The target is a cadherin-like domain-containing protein from Acetobacteraceae.

Target sequence: MRGAIGAVAMALLGGAPAVGQSPATPGPTCEVPPFRGMTQPGGADARMSVSNTGGSCRIRLWADVEARQPFASVTLTRPPTQGSVTILPEGVAYRPNPGYRGPDLFEVAASGTVRGNPISGRIRVEVTVLPPP

Starting binder sequence: SKKELERLRRAYEYYEMFKRLVAKYLGDPSEEQMDRVEDVYLKVREENPNMSLKEMERFFEREFKKYVKEQKKRAKQ

Modelled complex:
Amino acid sequence: MRGAIGAVAMALLGGAPAVGQSPATPGPTCEVPPFRGMTQPGGADARMSVSNTGGSCRIRLWADVEARQPFASVTLTRPPTQGSVTILPEGVAYRPNPGYRGPDLFEVAASGTVRGNPISGRIRVEVTVLPPP
Amino acid sequence: SKKELERLRRAYEYYEMFKRLVAKYLGDPSEEQMDRVEDVYLKVREENPNMSLKEMERFFEREFKKYVKEQKKRAKQ
Repeated sequence: MRGAIGAVAMALLGGAPAVGQSPATPGPTCEVPPFRGMTQPGGADARMSVSNTGGSCRIRLWADVEARQPFASVTLTRPPTQGSVTILPEGVAYRPNPGYRGPDLFEVAASGTVRGNPISGRIRVEVTVLPPP
Repeated sequence: SKKELERLRRAYEYYEMFKRLVAKYLGDPSEEQMDRVEDVYLKVREENPNMSLKEMERFFEREFKKYVKEQKKRAKQ
């Protein structure tokens, strides 16, 4: 825990001992593959795989990706039925209901301004809830 | 609700602090570097929900300093 190399150094340099640098390759506790087109007509479709360990799985939403500027408003337009969603500055976090495994689905709409121009986006997230490892 | 608004406002305050430290110590990081360090930030926030802004600022400042020192050490090798 108090290793010789700090958390930021580990993240940016990959500096843990060769095998111990990565935690043992766990099954995915939260995996969201890249998606595109959130601000395009029709919005984006994303997939999320999350192990039901009691934690949450975060998905990042940026009004301006290069500036890492969050949207000013984010709304859960289709709530999930087998979990819950929390709005964060950097996006949303999904938490499965305790004990659930299987599919879920939610949708989010977001809006704001970037350099004075209005911007909006929409994303549909198909969730696969996995059992805990 | 007023509780949700206050929670979100606090979250933005912490994130702005974190962005200031990234700019101070990393300058203009690549998108990949920024994604990686933001993952650390989010994990620390989740694991320490009661840590004050000032405490978390001190924690991250120490972590960024360790990174800069290690980066310089490796660049000389």

Every structure and every change in binding described here comes from computation, not from measurement.

## Candidate 1

Problem: The starting binder, the first parent sequence, has no reliable placement on the target, so its contacts are unknown. What does Tyr12Lys + Met34Phe + Asp39Glu + Glu46Lys do?

Solution: These substitutions in helices 1 and 2 are predicted to be damaging. The placement stays uncertain, leaving no contacts to explain why.

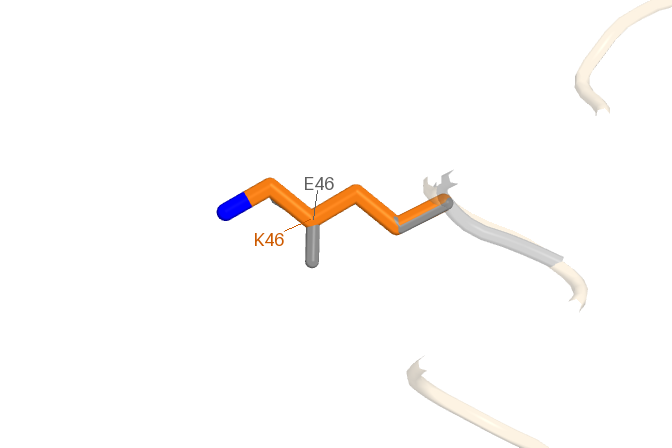
Glu46Lys, with the old binder overlaid on the new pose and no target residue near enough to draw; close-ups show old side chains gray, new ones orange and target residues blue. Dashes in these pictures mark polar contacts in a single prediction; the text counts only contacts that most of the models share.

## Candidate 2

Problem: How does Glu31Lys + Met34Tyr + Arg36Met + Glu63Met fare, at positions in helices 2 and 3 with no known partners?

Solution: It is expected to be a weaker binder. It removes acidic side chains, but without a dependable pose their role cannot be judged.

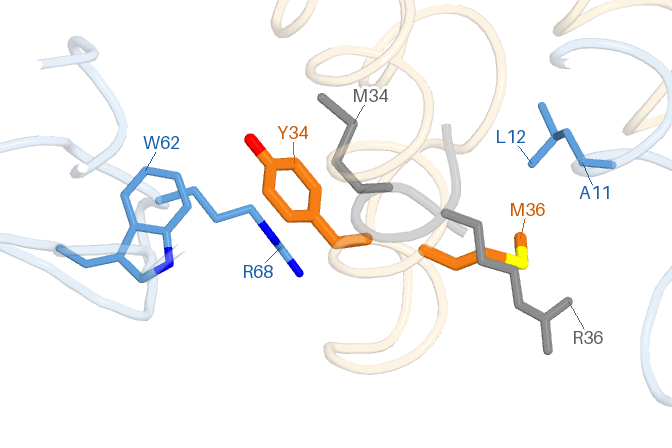
Arg36Met and Met34Tyr with target Ala11, Leu12, Trp62 and Arg68.

## Candidate 3

Problem: What follows from Leu42Val + Asn50Asp + Glu61Lys, in helix 2, a loop and helix 3 of the still unplaced binder?

Solution: The set is predicted to be tolerated, with little change and still no settled pose. The parent sequence stays.

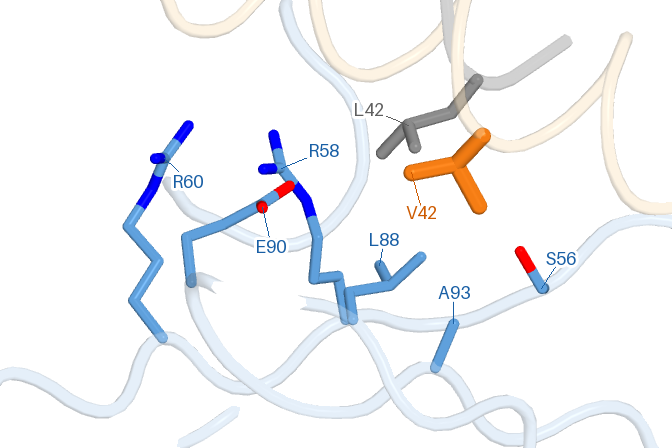
Leu42Val with target Ser56, Arg58, Arg60, Leu88, Glu90 and Ala93.

## Candidate 4

Problem: Val37Phe enlarges a hydrophobic side chain in helix 2 whose partners are unknown. What is the effect?

Solution: The modelled interaction gets weaker. The ring may be too bulky here, though no trustworthy pose supports that inference.

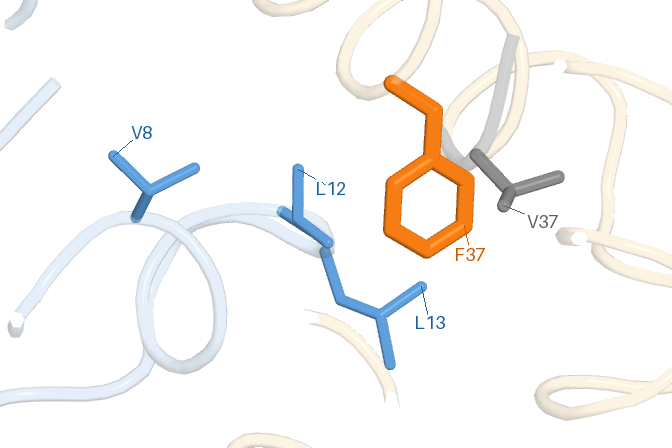
Val37Phe with target Val8, Leu12 and Leu13.

## Candidate 5

Problem: Tyr12Trp + Glu38Arg + Glu70Met changes a residue in each helix, none with established contacts. How does it compare?

Solution: This is a predicted loss. The binder remains unplaced, so the cause is unclear.

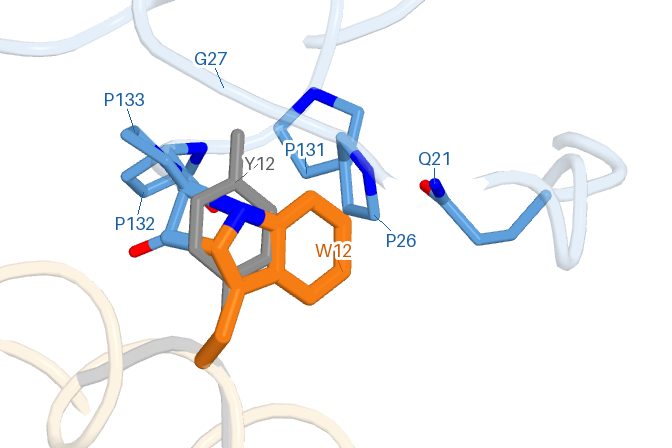
Tyr12Trp, with the old binder overlaid on the new pose, near target Gln21, Pro26, Gly27 and Pro131 to Pro133.

## Candidate 6

Problem: What comes of Glu13Lys + Pro29Leu + Leu42Val + Phe60Met, spread over the helices and a loop of the unplaced binder?

Solution: A large gain is predicted, and this becomes the parent sequence. The binder now docks convincingly, with Val42 resting against target Arg58, while the other new residues make no lasting contact. Leu42Val brought no gain in candidate 3's combination, so it cannot take the credit alone. The others may help by adjusting the binder's fold.

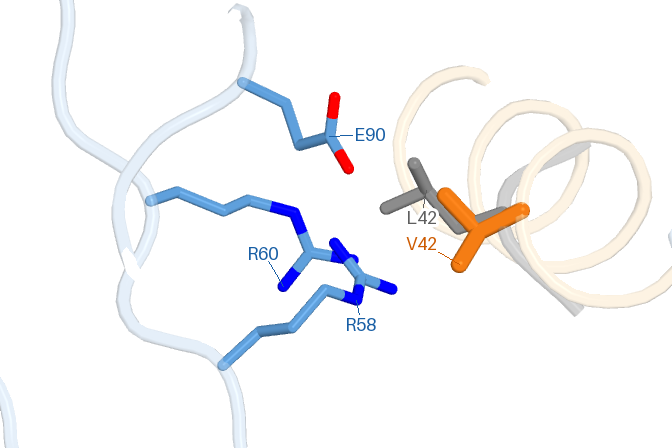
Leu42Val with target Arg58, Arg60 and Glu90.

## Candidate 7

Problem: Ala23Pro + Lys43Arg + Glu61Lys alters a residue in each helix, none consistently touching the target. What happens?

Solution: The trio is predicted to be advantageous and is carried forward. The new residues also stay off the interface, but binder Val37 moves from target Val8 to Leu12. A subtle repositioning may be responsible, though the contacts do not settle it.

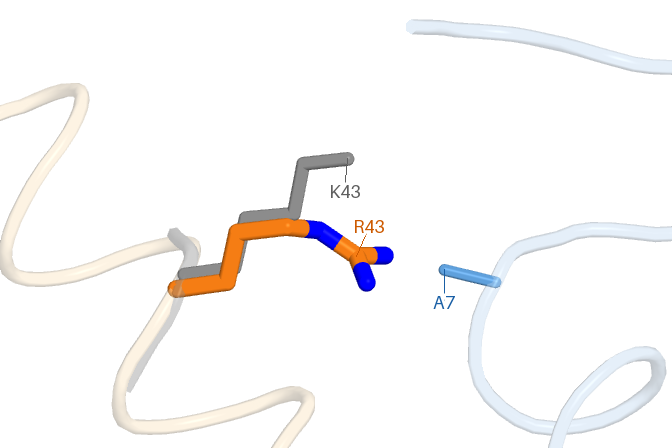
Lys43Arg with target Ala7.

## Candidate 8

Problem: Binder Lys73, in helix 3, has no regular partner on the target. What does Lys73Arg do?

Solution: Predicted binding is essentially unchanged, and the substitution is not kept. Arginine preserves the charge and likewise makes no stable contact, which probably explains the indifference.

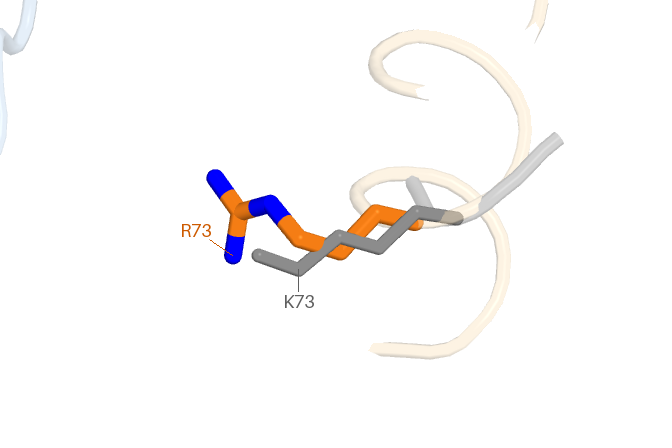
Lys73Arg, with no target residue near enough to draw.

## Candidate 9

Problem: In binder helix 2, Met34 lies against target Arg68, Asp35 and Glu38 form salt bridges with target Arg60 and Arg68, and Glu46 grazes target Ser56. What about Met34Trp + Asp35Tyr + Glu38Gln + Glu46His?

Solution: The modelled interaction gets much weaker, and the pose becomes unreliable. Removing the carboxylates that pair with the target's arginines is a likely cause, although the added bulk could contribute.

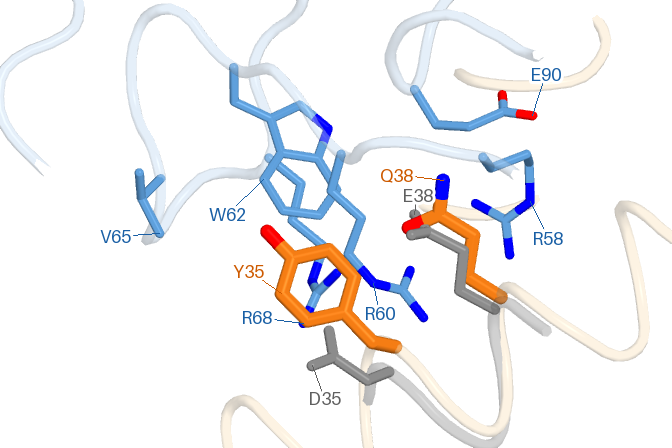
Asp35Tyr and Glu38Gln, overlaid on the earlier pose, with target Arg58, Arg60, Trp62, Arg68 and Glu90.

## Candidate 10

Problem: Binder Asp39, in helix 2, forms salt bridges with Arg58 and Arg60 on a target strand. How does Asp39Leu fare?

Solution: This single substitution is predicted to diminish binding sharply, and the binder loses its defined placement. Leucine is close to aspartate in size but cannot pair with arginine, suggesting that the negative charge is an anchor.

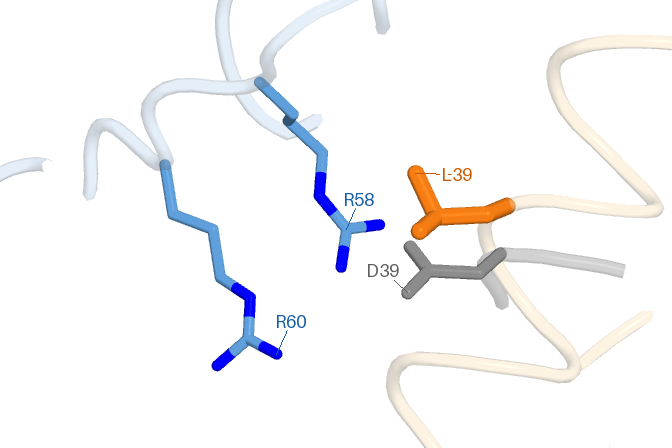
Asp39Leu with target Arg58 and Arg60.

## Candidate 11

Problem: In binder helix 1, Arg7 hydrogen-bonds to the backbone of target Ile87, Tyr15 to the Trp62 side chain, and Lys19 to the Arg68 backbone. Binder Asp35 pairs with target Arg60 and Arg68. What does Arg7Phe + Tyr15Arg + Lys19Thr + Asp35Gln do?

Solution: A weaker binder is expected, and its pose shifts. Phe7 nestles among target Phe71, Ala72, Val74 and Ile87, and Arg15 forms a salt bridge with target Glu90, but Thr19 and Gln35 disengage. The new contacts apparently cannot replace the Asp35 bridges and Tyr15's packing against target Pro70 and Pro89.

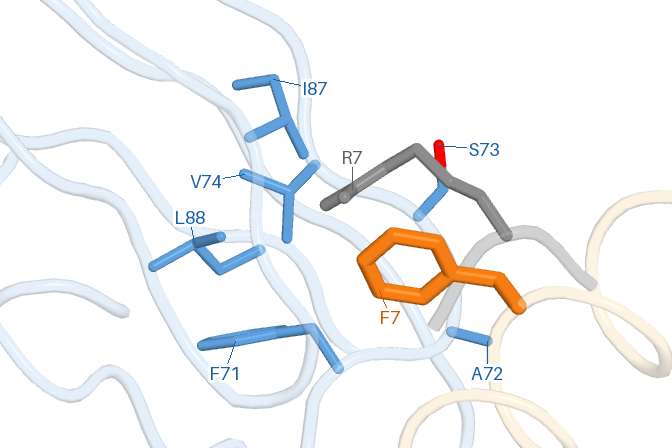
Arg7Phe, with the old binder overlaid on the new pose, near target Phe71, Ala72, Val74 and Ile87.

## Candidate 12

Problem: Binder Tyr14 sits in helix 1 without a persistent target contact. What is the effect of Tyr14Asp?

Solution: It is predicted to boost binding and joins the parent sequence. Asp14 makes no direct contact either, so the effect seems indirect. Binder Glu38 gains a salt bridge to target Arg58, Tyr15 hydrogen-bonds to the backbone of target Arg68, and Lys19 switches from that backbone to Ala67's. A more negative binder may suit this arginine-rich surface.

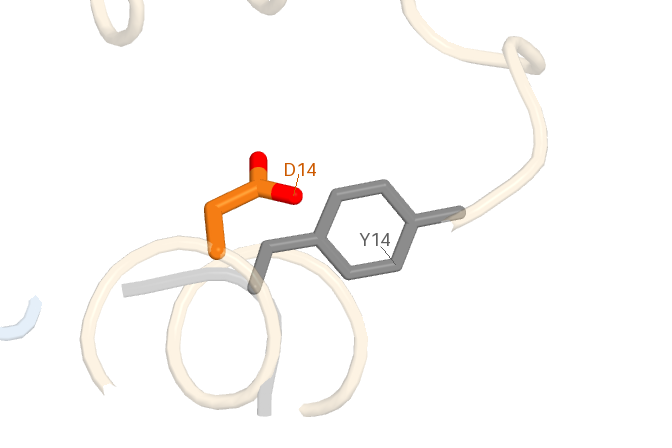
Tyr14Asp, with no target residue near enough to draw.

## Candidate 13

Problem: Binder Glu38 pairs with target Arg58, Arg60 and Arg68, though it also lies near target Glu90. In binder helix 3, Phe59 has no target partner and Arg74 touches target Leu13. How does Glu38Lys + Phe59His + Arg74Lys compare?

Solution: The predicted loss is large, with no credible pose left. Repulsion between Lys38 and the arginines probably outweighs any attraction to Glu90, though His59 might also disturb the binder's fold.

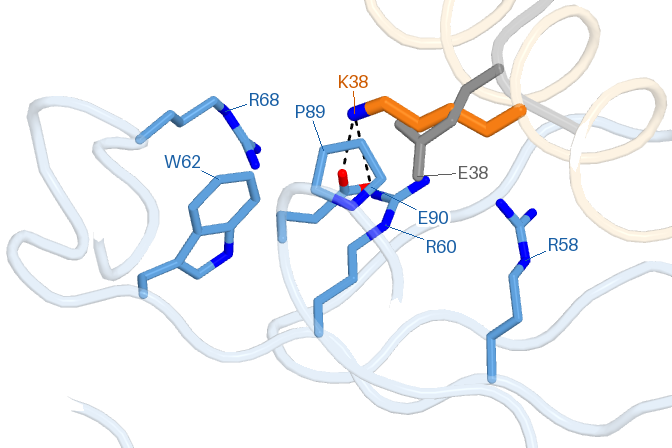
Glu38Lys with target Arg58, Arg60, Trp62, Arg68 and Glu90.

## Candidate 14

Problem: Binder Asp35 and Glu38 engage the target's arginines, while Arg36 hydrogen-bonds to the backbone of target Ala11. What follows from Asp35His + Arg36Tyr + Glu38Arg?

Solution: The combination is predicted to be severely damaging, and docking becomes uncertain. Helix 2 loses acidic residues and presents a positive charge to a positive patch, a plausible explanation that no single substitution confirms here.

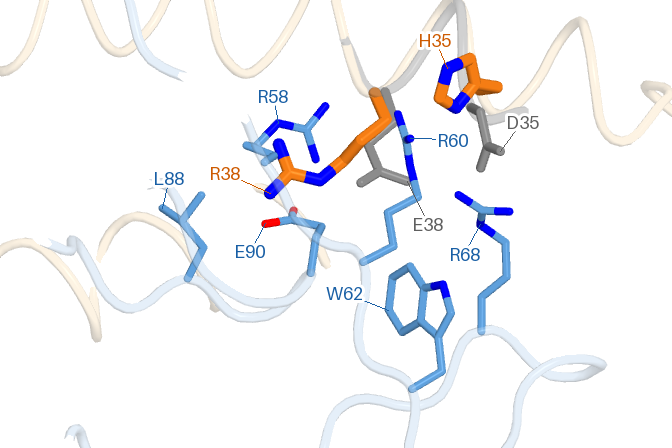
Glu38Arg and Asp35His, overlaid on the earlier pose, with target Arg58, Arg60, Trp62, Arg68 and Glu90.

## Candidate 15

Problem: Binder Tyr15 fits against target Trp62, Pro70 and Pro89 and hydrogen-bonds to the Arg68 backbone. Binder Glu31 pairs with target Arg68, and Arg36 bonds to the backbone of target Ala11. What does Tyr15Phe + Glu31Asp + Arg36Met do?

Solution: The modelled interaction weakens. Phe15 keeps the ring contacts, Asp31 keeps the salt bridge, and Met36 leans on target Ala11 and Leu12. However, both backbone hydrogen bonds vanish, as does Glu38's bridge to target Arg58, suggesting that packing alone does not replace these polar links.

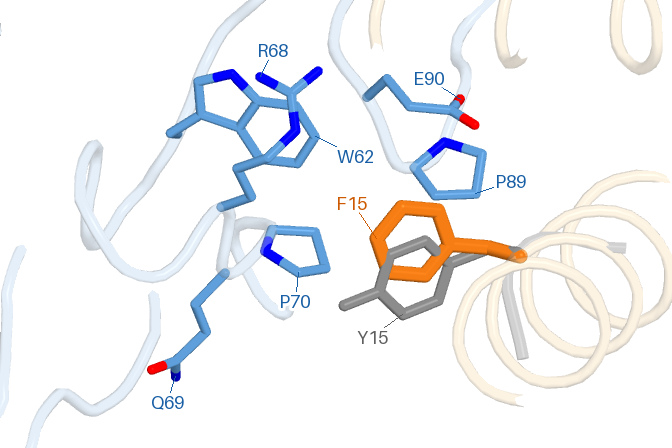
Tyr15Phe with target Trp62, Arg68, Pro70, Pro89 and Glu90.

## Candidate 16

Problem: Binder Glu70, in helix 3, rests against target Leu13. What happens with the charge reversal Glu70Lys?

Solution: It is predicted to be tolerated, with no clear gain, and is not adopted. Lys70 touches the same leucine, so this contact probably depends on the side chain's carbon stem more than its charge.

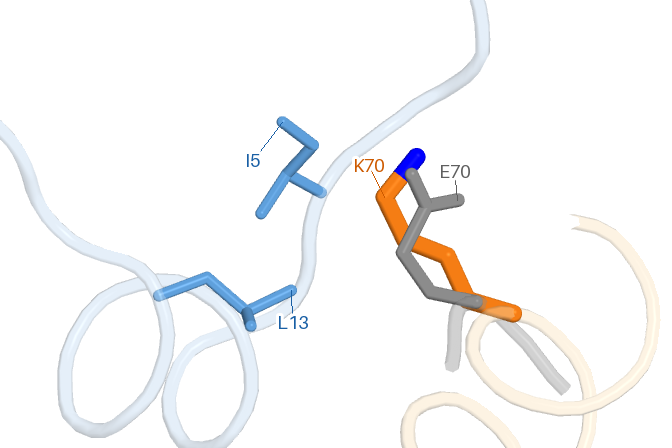
Glu70Lys with target Ile5 and Leu13.

## Candidate 17

Problem: Binder Arg36 and Glu63 hydrogen-bond to the backbone of target Ala11 and Ala7, respectively. Binder Glu38 bridges the target's arginines, and Lys66 brushes target Gly3, Ile5 and Gly6. How does Arg36Lys + Glu38Asn + Glu63Asp + Lys66Arg fare?

Solution: It is expected to be a far weaker binder, without a dependable pose. Only Glu38Asn removes a charge, making it the main suspect, although Lys36 and the shorter Asp63 may miss their hydrogen bonds.

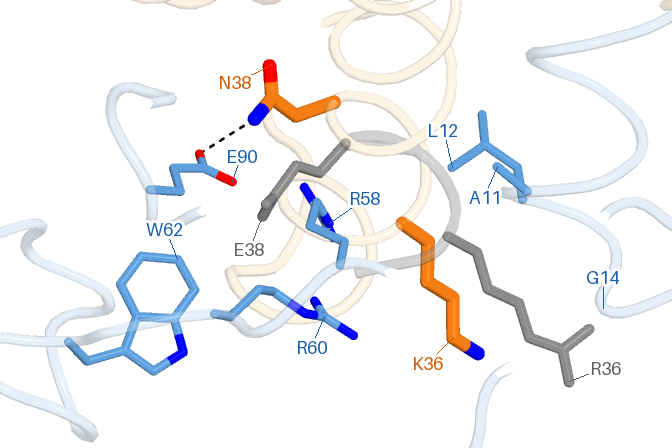
Glu38Asn and Arg36Lys with target Ala11, Leu12, Arg58, Arg60, Trp62 and Glu90.

## Candidate 18

Problem: Binder Tyr12 contacts target Pro70, Pro89 and the Phe71 backbone, Met34 touches target Arg68, and Asp35 and Asp39 pair with the target's arginines. What comes of Tyr12Met + Met34Trp + Asp35Asn + Asp39Tyr?

Solution: Predicted binding falls steeply, and the placement is no longer trustworthy. Judging from Asp39Leu, losing Asp39 could be enough, and the other substitutions may add to the harm.

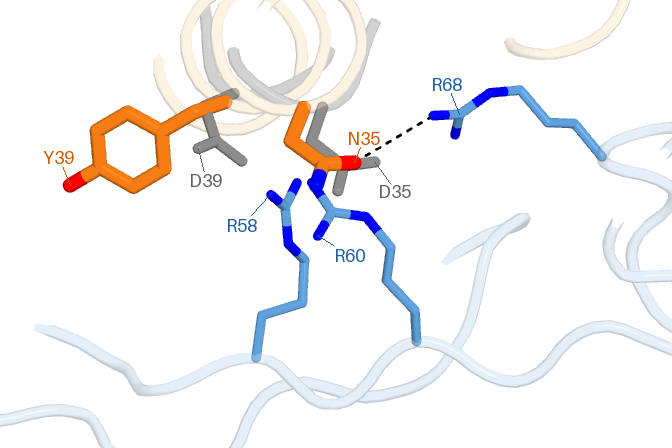
Asp35Asn and Asp39Tyr with target Arg58, Arg60 and Arg68.

## Candidate 19

Problem: Binder Asp35 pairs with target Arg60 and Arg68, Lys66 skims target Gly3, Ile5 and Gly6, and Glu70 meets target Leu13. What is the effect of Asp35Glu + Lys66Tyr + Glu70Asp?

Solution: A large loss is predicted. Glu35 still touches target Arg60 and keeps a backbone hydrogen bond with it, but the salt bridges are gone. Tyr66 settles against target Ile5, Gly6 and Ala9, while Asp70 scarcely reaches Leu13. Length may matter as well as charge at position 35, though the substitutions are not tested separately.

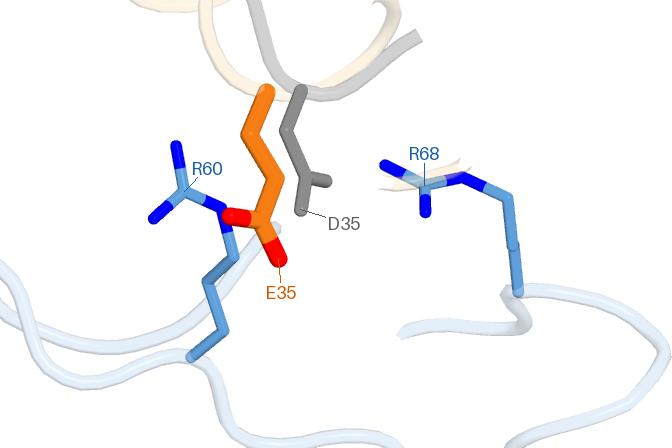
Asp35Glu with target Arg60 and Arg68.

## The resulting design

Candidate 12 is the best design overall, with a confidently modelled interface and far stronger predicted binding than the start. It carries Glu13Lys + Tyr14Asp + Ala23Pro + Pro29Leu + Leu42Val + Lys43Arg + Phe60Met + Glu61Lys, of which only Val42 consistently touches the target.

Final binder sequence: SKKELERLRRAYKDYEMFKRLVPKYLGDLSEEQMDRVEDVYVRVREENPNMSLKEMERFMKREFKKYVKEQKKRAKQ

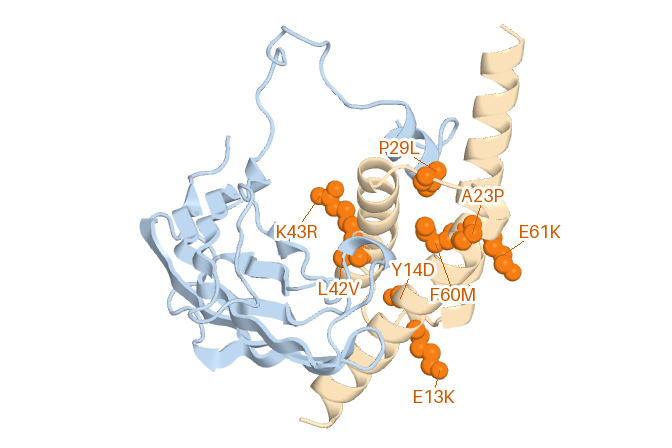
The whole final complex, with the target pale blue, the binder pale orange and side chains that differ from the start as orange spheres.

## What the target wants

The predictions favor an acidic face on binder helix 2, where Glu31, Asp35, Glu38 and Asp39 meet target Arg58, Arg60 and Arg68. The evidence is cleanest for Asp39, which is changed alone. Asp35 and Glu38 change only in combinations, but each such combination is a predicted loss.

On binder helix 1, the models favor tyrosines at 12 and 15, whose rings lie against target Pro70 and Pro89 and which also hydrogen-bond to the target's backbone. The target's hydrophobic stretch from Ala7 to Leu13 is covered by binder Val37, Val40, Phe64 and Tyr67, with Arg36 and Glu63 supplying hydrogen bonds to its backbone. Binder position 70 accepts glutamate or lysine, and changes away from the interface, such as Tyr14Asp, can improve predicted binding.

The predictions argue against neutral or positive side chains at binder positions 35, 38 and 39 and, more tentatively, against lengthening Asp35 or trading backbone hydrogen bonds for hydrophobic contact alone.